Minibinder design against a Streptomyces peptidoglycan binding-like domain-containing protein

A tryptophan near the end of a helix lay at the heart of the site, among other aromatic side chains and a few charged ones. The target was a peptidoglycan binding-like domain-containing protein from Streptomyces, and the binder was a helical minibinder of 94 residues. All structures and effects on binding described here came from computation, not measurement.

Target sequence: MQTPLAHECFIQGGDQLMLAGRKITTMAAAIALGVGLAVAGPTASAQAATCSYTYNNTTGYAFAGHYSGWTAVPSKTVVTSSGAEAQCLLKEIGYSITVDGVFGPNSQAVMKEFQRKVNGSPWRAGLAVDGMPGPESWEWLRWYAWDF

Starting binder: SYLEHIKVLKQLLRQILNIDWDDEEEYEKLIEEIKEELKKLKALGFSDEEIVMIMLYLSKNKLDKIAEVIGKVLKKFDFKISDEEFEKEVKEVQ

Binder helix 1 lay across that tryptophan, W143, and the target's W123, W140, W146 and F148. Helix 3 covered the target loop from P122 to R124. Each mutant was made from, and compared with, the parent sequence, meaning the best design up to that point.

Mutant 1. I6Y, Q11L and L17K together ranked better than the starting binder. Y6 kept isoleucine's packing against target W123 and W143, reached W140, and hydrogen-bonded to the backbone of P122 and W123. L11 traded a bond to the target's N57 backbone for contact with W146, while K17 added a bond to the F148 backbone. Tyrosine plausibly suited an aromatic patch edged by backbone, but the binder also moved and no mutation was isolated. This became the parent sequence.

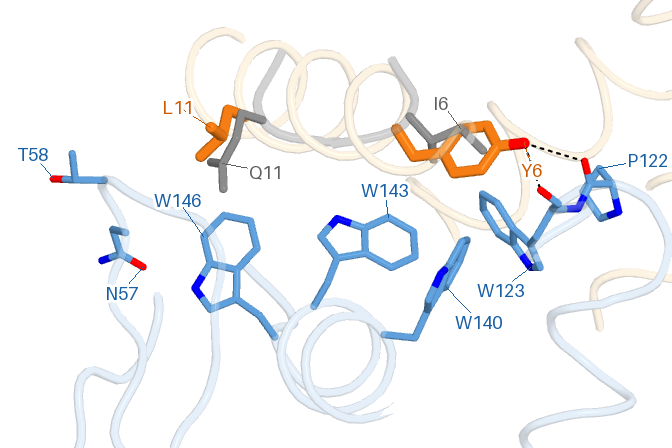
I6Y and Q11L near target N57, W123, W143 and W146, with the old binder laid onto the new pose, old side chains gray, new ones orange and target residues blue. The close-ups each come from a single predicted structure, whose polar contacts are dashed; the discussion ignores those that don't recur across predictions.

Mutant 2. E50Y, D83E and V90I left the ranking about level. Y50 replaced a salt bridge to target R124 with packing and a hydrogen bond, and also bonded to the P122 backbone. These gains may have offset the lost charge pairing. Binder positions 83 and 90 had no lasting target contact, and the parent sequence was kept.

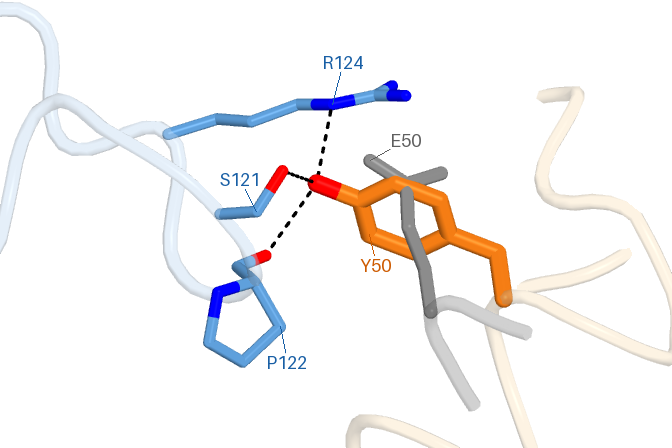
E50Y beside target S121, P122 and R124.

Mutant 3. R14Y, L58I and K62H were predicted to boost binding. Y14 retained arginine's packing partners and added a hydrogen bond to target N57. I58 stayed on target W143 but exchanged W123 for F148, and H62 gave up a salt bridge to D147 while bonding to the F148 backbone. In the adjusted pose, binder K60 paired with target D147 and binder Y57 met target Y144. The gain could not be assigned to one mutation, and all three entered the parent sequence.

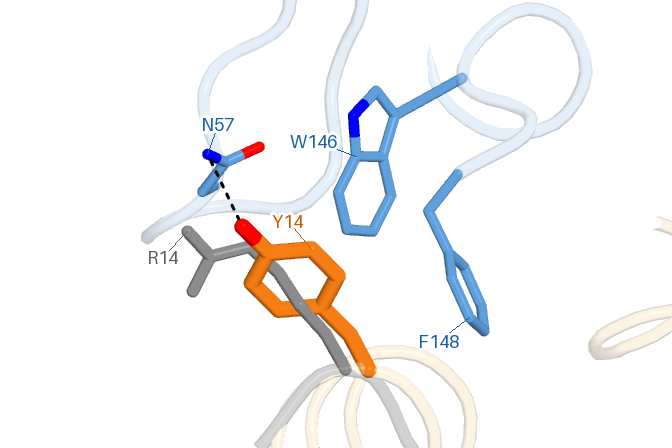
R14Y with target N57, W146 and F148, the old binder overlaid on the new pose.

Mutant 4. With S1D, L3M and I58R, the design ranked worse and was set aside. M3 kept leucine's partners, and D1 only grazed target A125. R58 formed a salt bridge to target D147 but left W143 and F148, suggesting that a charge pair was a poor substitute for nonpolar packing there.

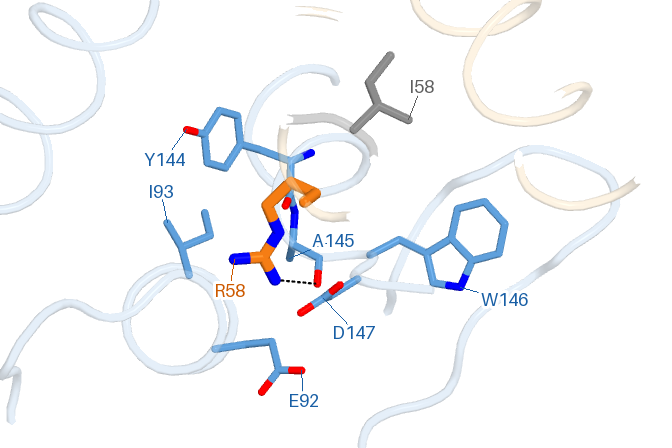
I58R near target Y144, W146 and D147, the old binder overlaid on the new pose.

Mutant 5. I58Y, H62F and Q94V were predicted to diminish binding and were dropped. The bulkier Y58 touched target W143 but no longer F148. F62 still lay against F148 but, lacking histidine's ring nitrogens, could not bond to its backbone. Either loss might have mattered, whereas binder position 94 stayed off the interface.

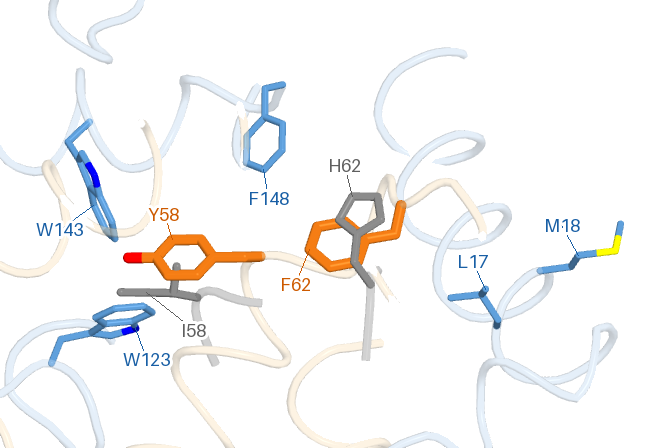
I58Y and H62F with target W123, W143 and F148.

Mutant 6. The combination Y6R, E68V and F86V ranked worse. R6 preserved the tryptophan packing and gained a salt bridge to target E139, but lost the backbone bonds to P122 and W123. Binder K7 lost its own bridge to E139, so the new pair may merely have displaced an old one. V68 made no stable contact, while V86 touched target L5 in the altered pose. The parent sequence stood.

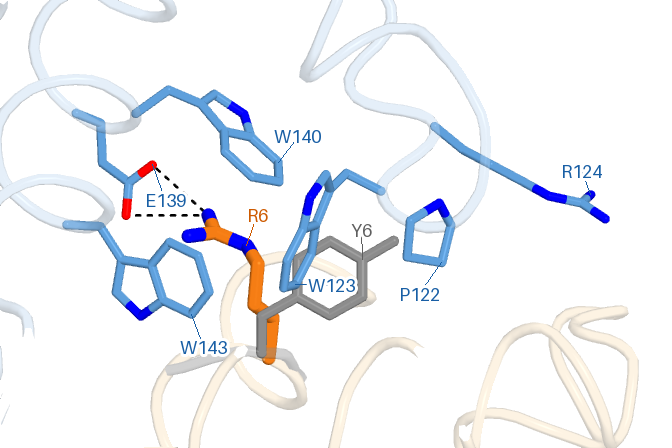
Y6R among target P122, W123, E139, W140 and W143.

Mutant 7. I58A, H62Y and L63N ranked worse and were not kept. A58 only brushed target W123 and F148, Y62 lost histidine's hold on F148, and N63 stayed off the target. Alanine was probably too short to fill isoleucine's space, although the loss at binder position 62 offered another explanation.

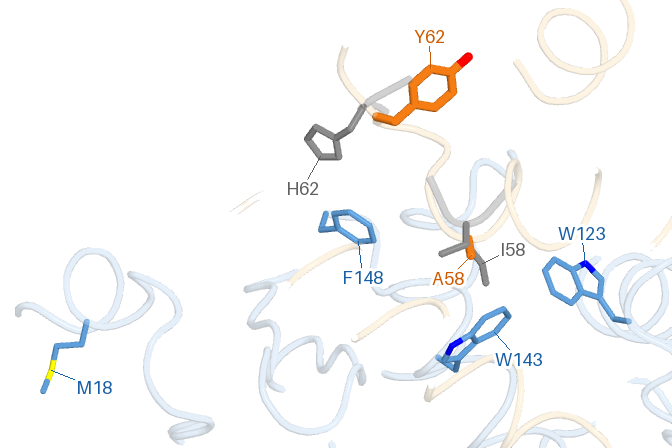
I58A and H62Y near target W123, W143 and F148.

Mutant 8. K7Q, Y14R and I54M made little difference to predicted binding. Q7 lost the salt bridge to target E139 and switched its hydrogen bond from Y61 to the T59 backbone, still resting on Y61 and W143. R14 and M54 kept their predecessors' packing, though R14 lacked the bond to target N57. Neither that bond nor the bridge seemed essential. The parent sequence was retained.

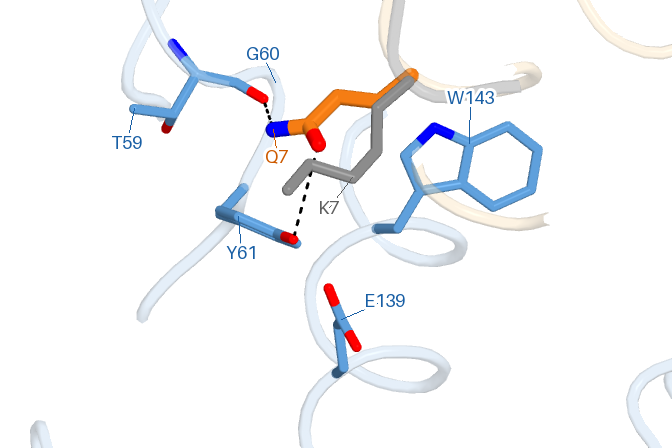
K7Q with target T59, Y61, E139 and W143.

Mutant 9. After K7R, I19V and Y57F, the ranking was essentially unchanged, and the parent sequence remained. R7 made the same contacts as Q7 had, and V19 was outside the interface. F57 lost the hydrogen bond to target Y144 but still packed against W123 and Y144, implying that the hydroxyl was dispensable.

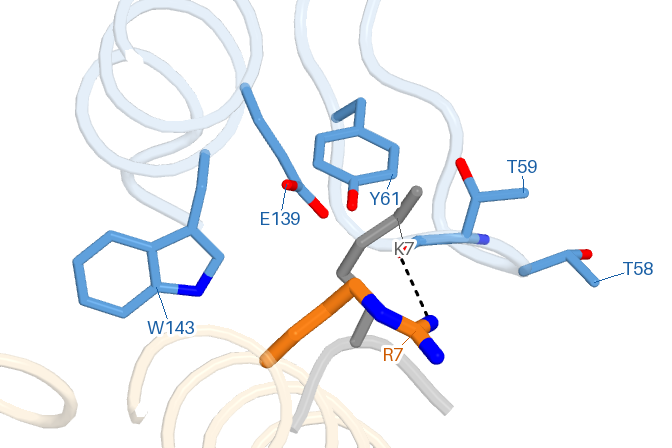
K7R with target T59, Y61, E139 and W143.

Mutant 10. K10D, D83Y and F86W were predicted to diminish binding sharply and were discarded. K10 had hydrogen-bonded to the backbone of target W143 and W146 while lying against both residues and F148. D10 made a hydrogen bond to W143, but lost those backbone bonds and put negative charge beside target D147. Since Y83 and W86 made no stable target contact, position 10 was the likeliest cause.

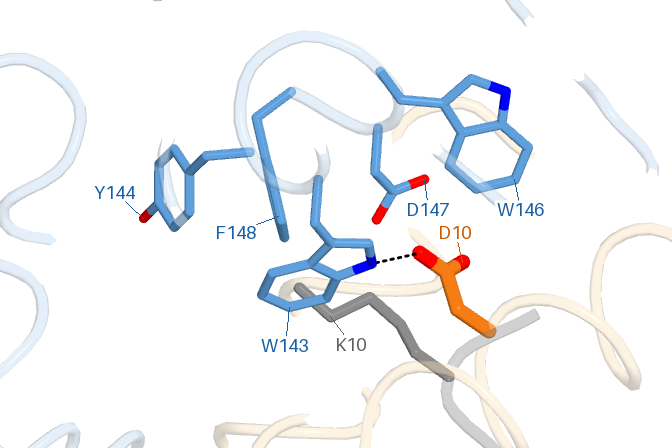
K10D among target W143, W146, D147 and F148.

Mutant 11. K10L, F46Y and A67V ranked far worse and were also discarded. Y46 still rested on target R124, and V67 stayed off the target. L10 kept lysine's aromatic partners but lost its backbone bonds, this time without introducing a repelling charge. Packing alone thus appeared insufficient: lysine's ammonium group probably satisfied carbonyls exposed at the end of the target helix, which neither leucine nor aspartate could do.

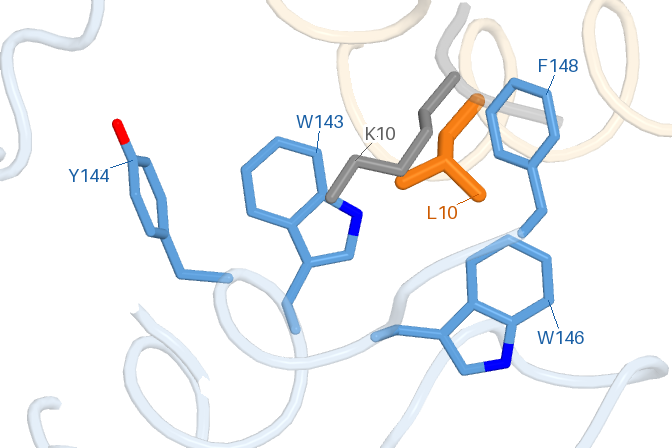
K10L among target W143, W146 and F148.

Mutant 12. Y6S, K75N and D83S were predicted to diminish binding, so the parent sequence stood. Of these positions, only 6 engaged the target. Serine kept contact with target W143 but lost the packing on W123 and W140 and the backbone bonds. Its hydroxyl apparently could not reach the loop without tyrosine's ring to carry it there.

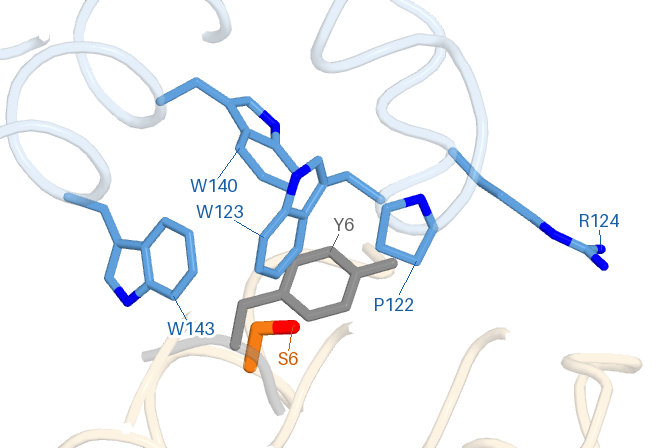
Y6S near target P122, W123, W140 and W143.

Mutant 13. A design carrying M53F, Y57W and D83E ranked on a par with the parent sequence and did not replace it. F53 sat on target P122 as methionine had, W57 added W143 to its packing while losing the bond to Y144, and E83 remained off the interface. This face of helix 3 seemed to accept larger rings without benefiting from them.

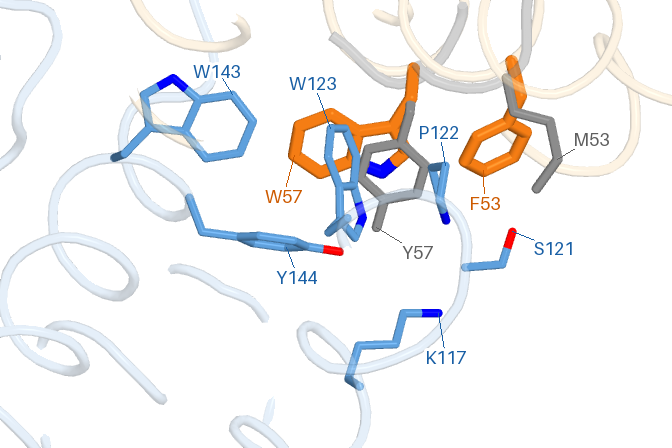
Y57W and M53F with target P122, W123, W143 and Y144.

Mutant 14. L13K, K75Q and F86W ranked worse and were not carried forward. K13 packed against target F148, which leucine had only skimmed, but binder K10 lost F148 and binder I58 lost target W143. The new contact may have come at the expense of more useful ones. Q75 and W86 had no lasting target contact, although effects on the binder's fold could not be excluded.

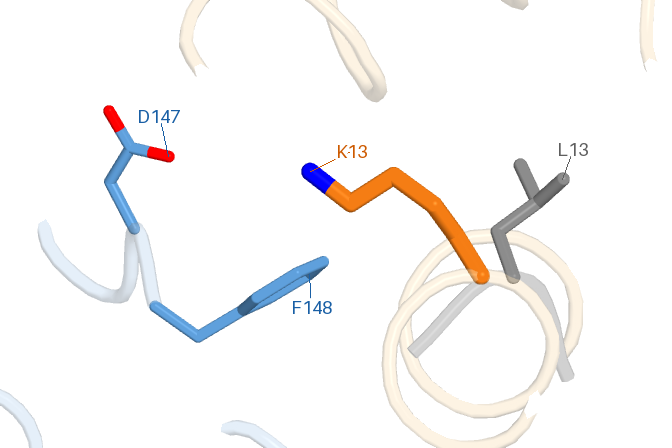
L13K beside target D147 and F148.

Mutant 15. S1G, L3T and D64N were predicted to diminish binding and were left out. T3 retained target E139 and W140 but lost W143, while G1 and N64 did not engage the target. Binder Y57 also parted from target Y144. The shorter, more polar threonine probably covered the tryptophans less well than leucine.

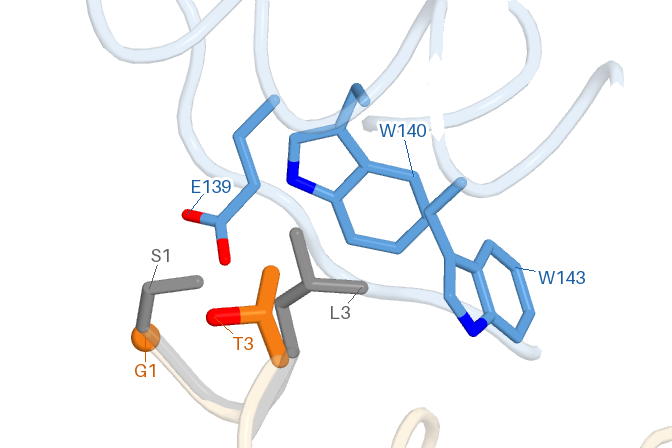
L3T and S1G with target E139, W140 and W143.

The best design overall was mutant 3, which carried I6Y, Q11L, R14Y, L17K, L58I and K62H. It ranked better than the start, and its interface was predicted with confidence.

Final binder: SYLEHYKVLKLLLYQIKNIDWDDEEEYEKLIEEIKEELKKLKALGFSDEEIVMIMLYISKNHLDKIAEVIGKVLKKFDFKISDEEFEKEVKEVQ

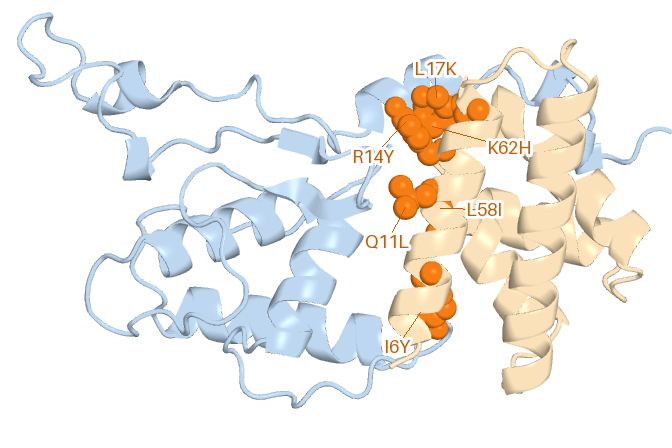
The whole final complex, with the target pale blue, the binder pale orange and side chains that differ from the start as orange spheres.

The predictions favored a binder that covered the target's aromatic side chains while hydrogen-bonding to the backbone beside them. Because mutations always came in groups, each positional preference remained an inference. The strongest was for lysine at binder position 10, bonding to the backbone of target W143 and W146. Tyrosine was favored at binder position 6, where it spanned the tryptophans and reached the backbone of target P122 and W123. Medium-sized aliphatic side chains suited binder positions 3 and 58, both against target W143, and histidine at 62 offered packing and a hydrogen bond at target F148.

Binder positions 7, 14, 50, 53, 54 and 57 tolerated replacements that preserved their packing. The predictions argued against aspartate or leucine at 10, serine or arginine at 6, threonine at 3, lysine at 13, phenylalanine or tyrosine at 62, and tiny, charged or bulky residues at 58. They also disfavored new salt bridges made at the cost of aromatic contacts or backbone hydrogen bonds.